# Designing a helical minibinder against a GntR family regulator

The target is a GntR family transcriptional regulator from Streptosporangiaceae, possibly just one domain of the protein.

Target sequence: MADGDHTDSGSRGSRRIADNLKREIEQGVYPPGAKLKSVRELEAEYGVARNTASAAIRLLQTLGLVEVRAGSGAYVRQREPGVSLSEDLPRLRAELAEVQDQVRRTKLALSKAERALGEIVDRLPPEMPAD

Starting binder, 94 residues: SSISPAERARLVVLLRAARALRRAGRVSEKNLMSRLRRLIRRLKREAEDDDDDDDIIRRIIRRLERLYDDMSEEFDRFFSLVREAIRAAIRFLQ

Folding the sequences together gives this model.
Amino acid sequence: MADGDHTDSGSRGSRRIADNLKREIEQGVYPPGAKLKSVRELEAEYGVARNTASAAIRLLQTLGLVEVRAGSGAYVRQREPGVSLSEDLPRLRAELAEVQDQVRRTKLALSKAERALGEIVDRLPPEMPAD
Amino acid sequence: SSISPAERARLVVLLRAARALRRAGRVSEKNLMSRLRRLIRRLKREAEDDDDDDDIIRRIIRRLERLYDDMSEEFDRFFSLVREAIRAAIRFLQ
Repeated sequence: MADGDHTDSGSRGSRRIADNLKREIEQGVYPPGAKLKSVRELEAEYGVARNTASAAIRLLQTLGLVEVRAGSGAYVRQREPGVSLSEDLPRLRAELAEVQDQVRRTKLALSKAERALGEIVDRLPPEMPAD
Repeated sequence: SSISPAERARLVVLLRAARALRRAGRVSEKNLMSRLRRLIRRLKREAEDDDDDDDIIRRIIRRLERLYDDMSEEFDRFFSLVREAIRAAIRFLQ
């Protein structure tokens, strides 16, 4: 029954619902691990088609805010401390790898330069008694 | 003994090389140490923004702080050697 006649083009309706739920999650109305309203409850509350309510939940999944447990519903994903930074873990790992590589290259360059400098100092005549 | 013309020429080349190494070392130190400092500050800020302490992020911060200290000592040793070589070479060229 629900069709395009009911929607703000579907996309806007689902975005509006997702934004509101996101705000409630951020404000602690739904703490980590809490169960969200069901699709049916979202349909009733927002006056939208099932597909629109389901799309809102999928948007929250895409944002990493919830997980869907088959046959049970959608739950606020437990945030891992520190790893839920605005930057994803692979990007942090790549930056750390680059820094470690720079450290390794720098140590090698310093070791080579120090060896060369040591040879220079070793070849200098003694200060006393050069003559 | 006294410095022959050939020995003097070699010391001039070595002095120039040592000064070039000092300049390159200063650039490398600035680049690496500022990058480490910025990354450490960024991660500390992000760890404070989360409610719970993150063992993974705190371990990374501690490792980076150890790398910072280690590299600071490496650069200090390097510049000490560079300074000694330059000073010694100048004494023999005077």

The site lies along a long target helix, where L92, L96, V99, V103, L110, L117 and I120 form a hydrophobic stripe bordered by charged residues. The binder's two helices lay along this stripe. All structures and binding outcomes here were predicted by a model, and none was measured. Substitutions always refer to the binder.

## Step 1: L32F and F92Y

L32F with F92Y gave a large predicted loss against the starting design, which was kept. Binder L32 had nestled among target Q102, V103 and T106, and binder F92 against target L124 and P125. The variant could not be placed reliably, so crowding by the ring at 32 is only a possible explanation.

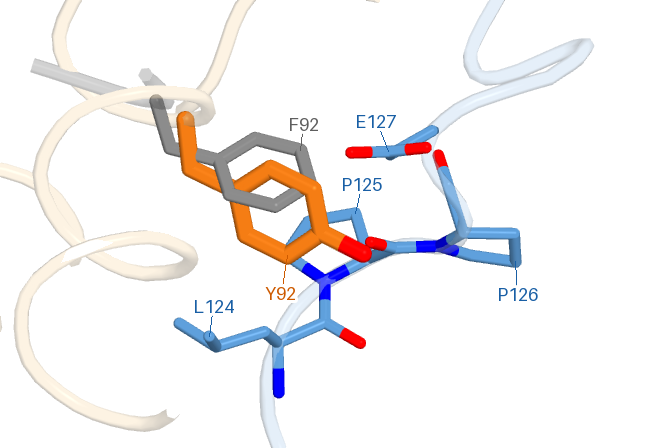
F92Y overlaid on the earlier pose near target L124, P125, P126 and E127, with the old side chain gray, the new orange and the target blue. The close-ups each come from a single predicted structure, whose polar contacts are dashed; a bond that most other predictions lack is treated as absent in the text.

## Step 2: R42T and D54S

R42T and D54S left the modelled interaction about as strong, and neither was retained. Threonine gave up binder R42's salt bridge to target E95, suggesting that this ion pair was dispensable. Loop position 54 had no lasting target contact in either form.

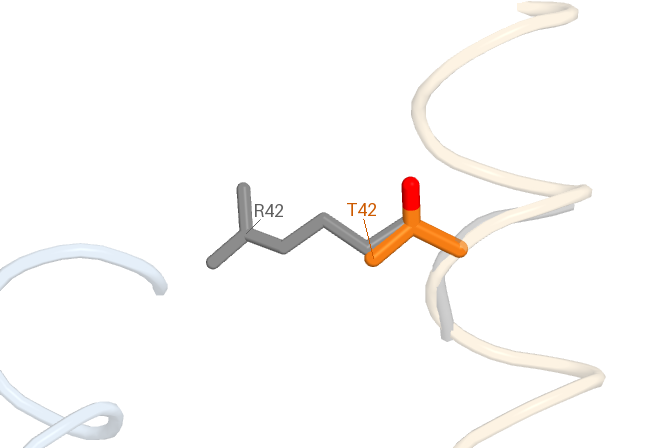
R42T, with the old binder overlaid on the new pose and no target residue close enough to draw.

## Step 3: L64F and F78L

With L64F and F78L, the modelled interface deteriorated, and the pair was dropped. Binder F64 extended its reach from target L96 to V99 and Q100. However, binder F78 had spanned target L110, A113, E114 and L117, whereas leucine held only L110. That lost coverage plausibly outweighed the added contacts.

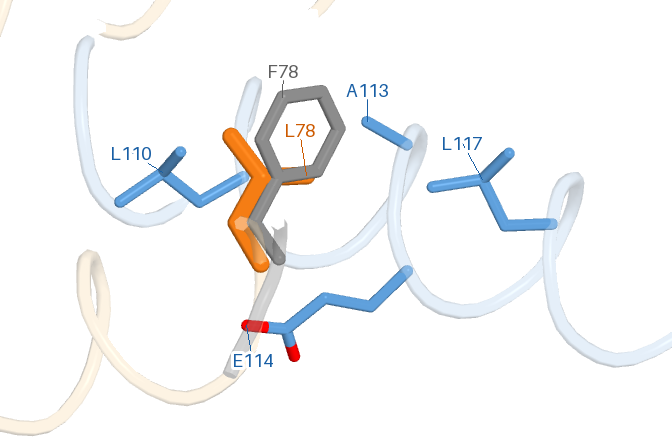
F78L beside target L110, A113, E114 and L117.

## Step 4: L14D and D50L

L14D with D50L was computed to be favorable, and this became the best design so far. Binder D14 kept leucine's contact with target I120 and added a salt bridge to target R123. Loop position 50 merely shifted from grazing target S84 to grazing L85. The new charge pair is the likelier cause, though it was not isolated.

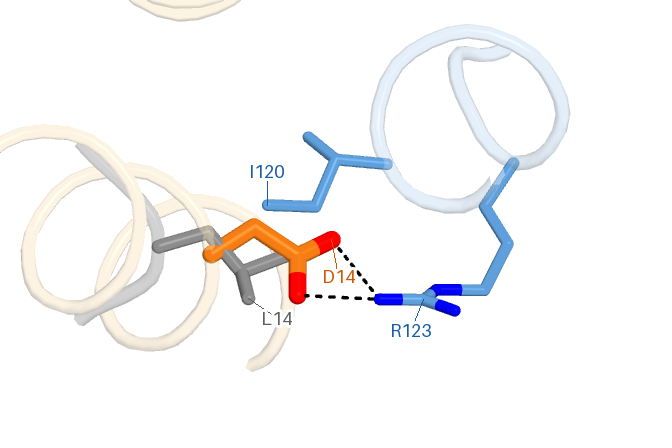
L14D beside target I120 and R123.

## Step 5: S2T and R77I

S2T and R77I made no appreciable predicted difference and were set aside. Binder position 2 stayed clear of the target. Binder R77, originally paired with target E114, by now only brushed it, as did isoleucine, so there was apparently little to lose.

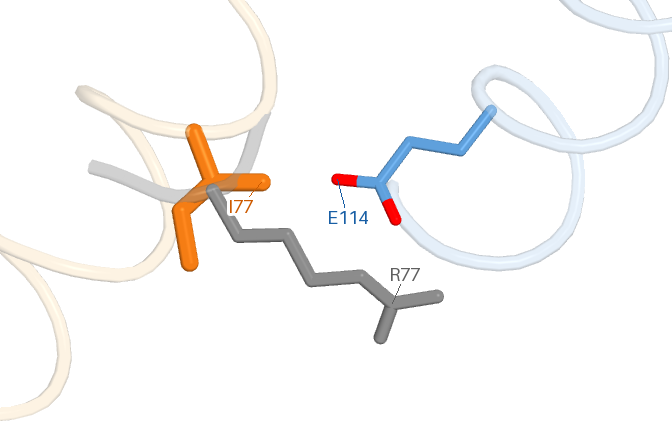
R77I near target E114.

## Step 6: L39K and R63K

After L39K and R63K, predicted binding held level, and the best design so far stood. Binder L39 had sat loosely over the stripe; lysine formed a salt bridge with target E95 and leaned on V99. Binder K63 met target L96, while binder I60 lost it. The new contacts brought no net benefit.

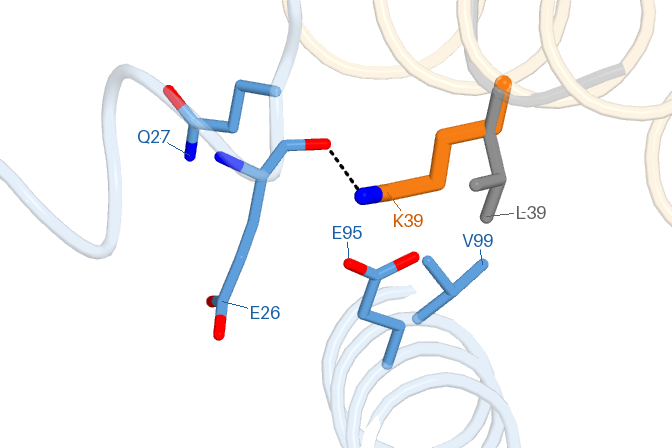
L39K near target E26, Q27, E95 and V99, with the old binder overlaid on the new pose.

## Step 7: D14L and E74A

The modelled interaction got weaker with D14L and E74A, so both were discarded. Binder L14 still met target I120 but could not pair with R123. Alanine removed binder E74's apparent repulsion with target E114, yet the design still declined. Together with step 4, this pointed to the value of D14, although E74A may have contributed.

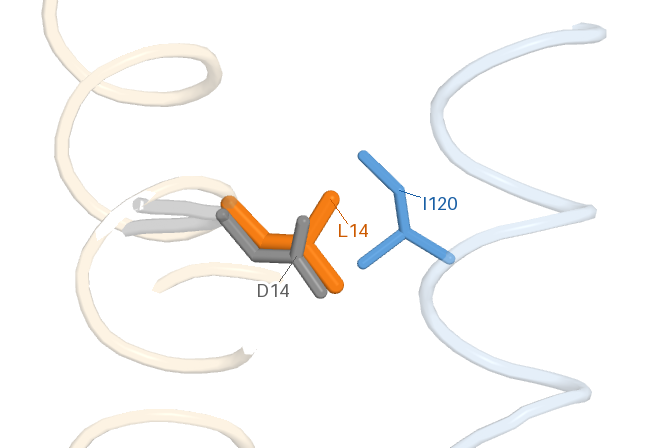
D14L beside target I120, with the old binder overlaid on the new pose.

## Step 8: M71R and F75Y

M71R plus F75Y was computed to be strongly unfavorable and went no further. Binder M71 had covered target V103, T106 and K107, and binder F75 had rested on target T106 and L110. No trustworthy pose emerged. Burying a charge or a hydroxyl in this largely nonpolar patch could be costly.

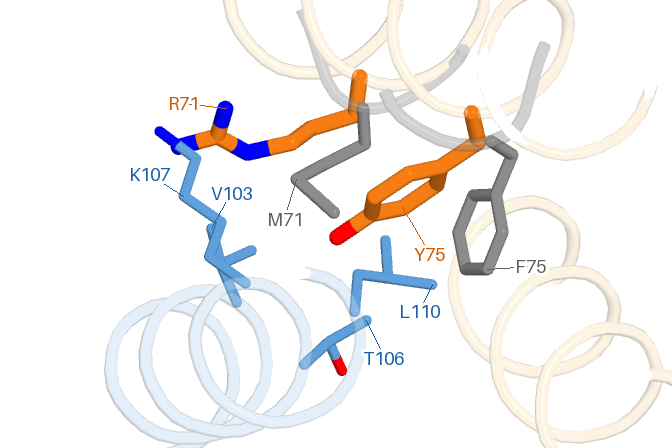
F75Y and M71R overlaid on the earlier pose near target V103, T106, K107 and L110.

## Step 9: S2I and F75S

A large predicted loss followed S2I and F75S, and neither was kept. The binder's placement was again uncertain. Since binder S2 had no stable target contact, suspicion fell on F75S: a small polar serine could hardly replace the ring against target T106 and L110.

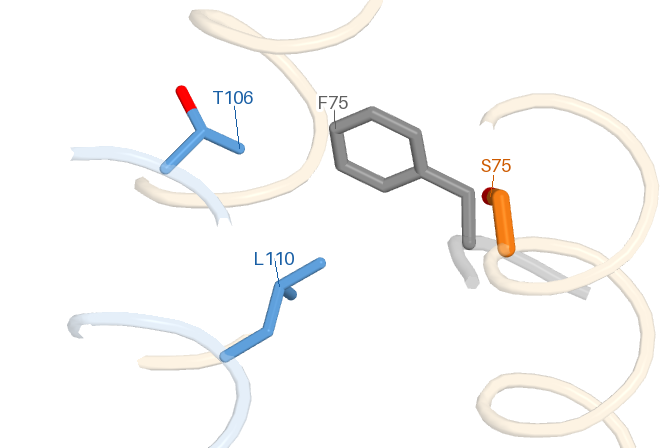
F75S overlaid on the earlier pose near target T106 and L110.

## Step 10: L50D and F92A

L50D and F92A left the modelled interface about as good, and were not adopted. Binder position 50 skimmed target L85 either way. Binder F92 had covered target L124 through E127, while alanine only grazed L124 and P125. Neither large side chain seemed essential, which shifted suspicion in step 1 toward L32F.

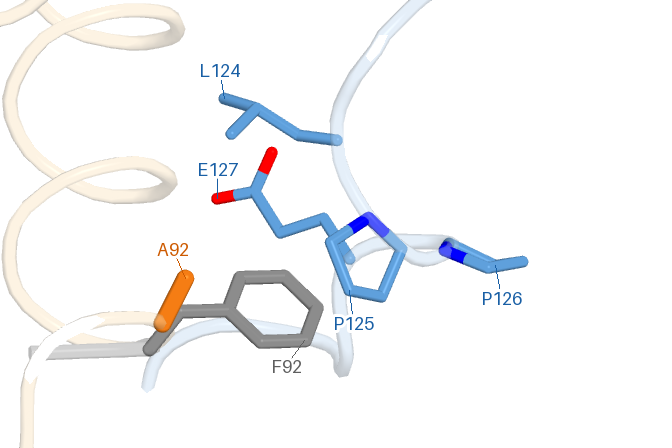
F92A near target L124, P125, P126 and E127.

## Step 11: L39F and A89I

With L39F and A89I, the modelled interface improved, giving a new best design so far. Binder F39 settled against target E95, L96 and V99, which leucine had only skimmed. Binder I89 reached target I120, whereas alanine had just brushed L124. Binder I56 also gained target L89, and binder F92 gained target M128 and P129. Both larger side chains probably filled slack space, but their effects were not separated.

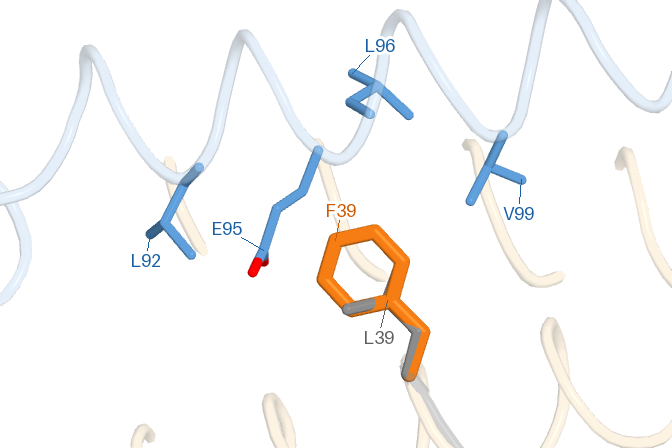
L39F near target L92, E95, L96 and V99, with the old binder overlaid on the new pose.

## Step 12: M71R and V82A

M71R with V82A made the modelled interaction much weaker, and the pair was rejected. Binder R71 kept target V103 but placed its positive charge near target K107, and binder D70's salt bridge to that lysine vanished. Binder A82 largely lost valine's contact with target L117. Repulsion at 71 would fit step 8 too, though M71R never appeared alone.

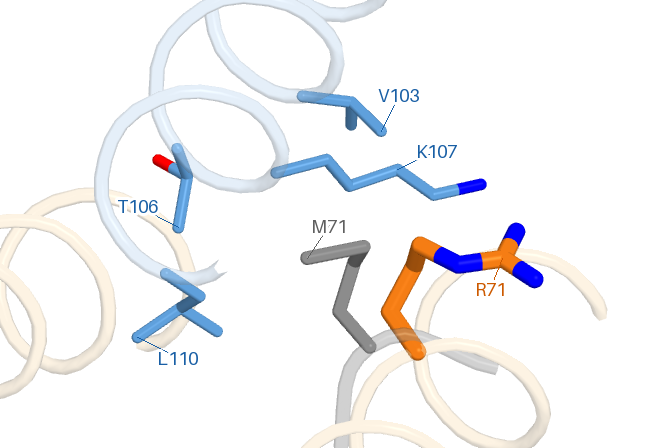
M71R near target V103, T106, K107 and L110.

## Step 13: L11Y and R63Y

L11Y and R63Y produced neither a predicted gain nor a loss, and were not carried forward. Both tyrosines firmed up faint contacts: binder Y11 met target L124, and binder Y63 lay against target L96 and hydrogen-bonded to Q100. Binder I56 and I60 lost their contacts with target L89 and L96, perhaps offsetting this.

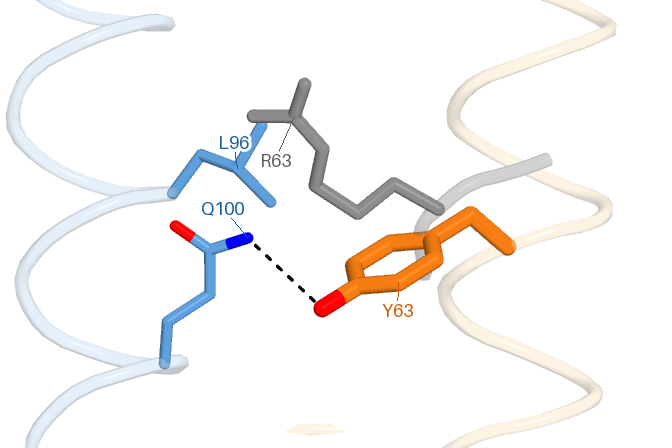
R63Y beside target L96 and Q100.

## Step 14: S28L and L81Q

S28L with L81Q was computed to be roughly neutral, leaving the best design so far in place. Binder L28 reached target A109, where serine had only skimmed T106. Binder Q81 loosened leucine's contact with target E114. Either the effects cancelled or both positions mattered little.

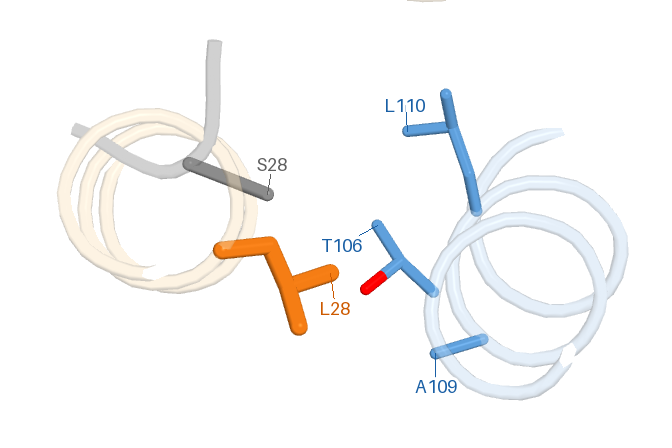
S28L near target T106, A109 and L110.

## Step 15: L21W and N31V

Predicted binding hardly moved with L21W and N31V, so neither stayed. Binder W21 added target A116 and I120 to leucine's partners, A113 and L117, but binder F78 lost target L117. Binder position 31 remained marginal beside target Q102. The bulky ring may have simply redistributed the packing.

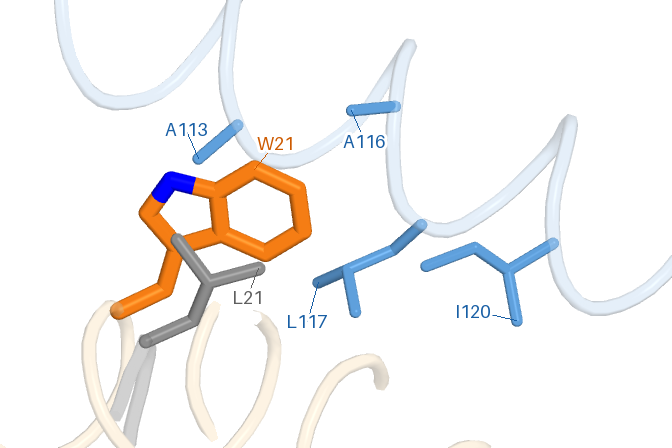
L21W beside target A113, A116, L117 and I120.

## Step 16: L32N and F78N

The modelled interface deteriorated sharply with L32N and F78N, which were discarded. Binder L32 had fitted against target Q102, V103 and T106, and binder F78 against target L110, A113 and L117. The variant had no dependable pose, plausibly because polar asparagines replaced two central hydrophobic contacts.

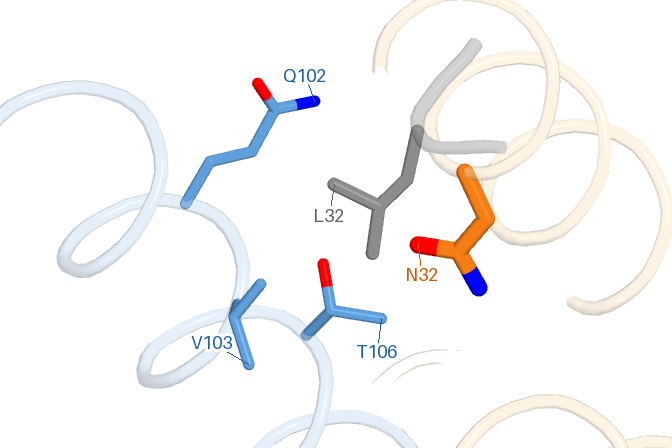
L32N overlaid on the earlier pose near target Q102, V103 and T106.

## The final design

The overall best came from step 11 and carried L14D, D50L, L39F and A89I. Its interface was confidently modelled, and its predicted binding was far better than the start's.

Final sequence: SSISPAERARLVVDLRAARALRRAGRVSEKNLMSRLRRFIRRLKREAEDLDDDDDIIRRIIRRLERLYDDMSEEFDRFFSLVREAIRAIIRFLQ

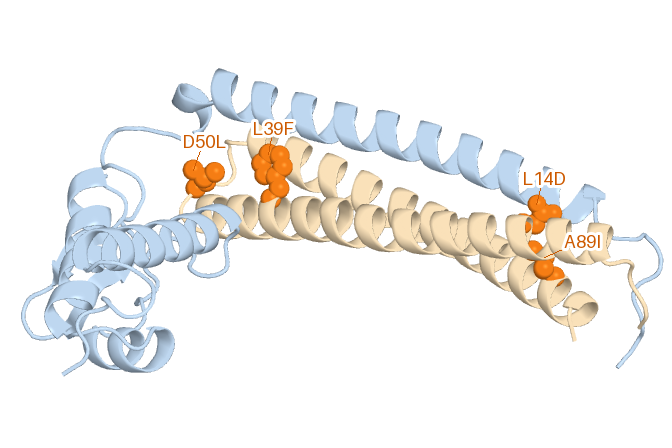
The final complex, with the target pale blue, the binder pale orange and side chains that differ from the start as orange spheres.

## What this target wants

Because substitutions came in pairs, these preferences are inferences. The predictions favor a hydrophobic center: binder L32, M71, F75 and F78 covering the target from V103 to L117, supported by binder L21 and V82. On either side, they favor fuller nonpolar side chains, with binder F39 over target L96 and V99 and binder I89 against target I120. They also favor an acidic residue at binder position 14, facing target R123.

The predictions argue against positive charge at binder position 71 beside target K107, polar residues at binder 32, 75 or 78, and shrinking binder 78 or 82. Extra bulk at binder 32 was also suspect. Binder positions 2, 31, 42, 50, 54 and 77 appeared tolerant, and added contacts at 11, 21, 28 and 63 brought no clear predicted gain.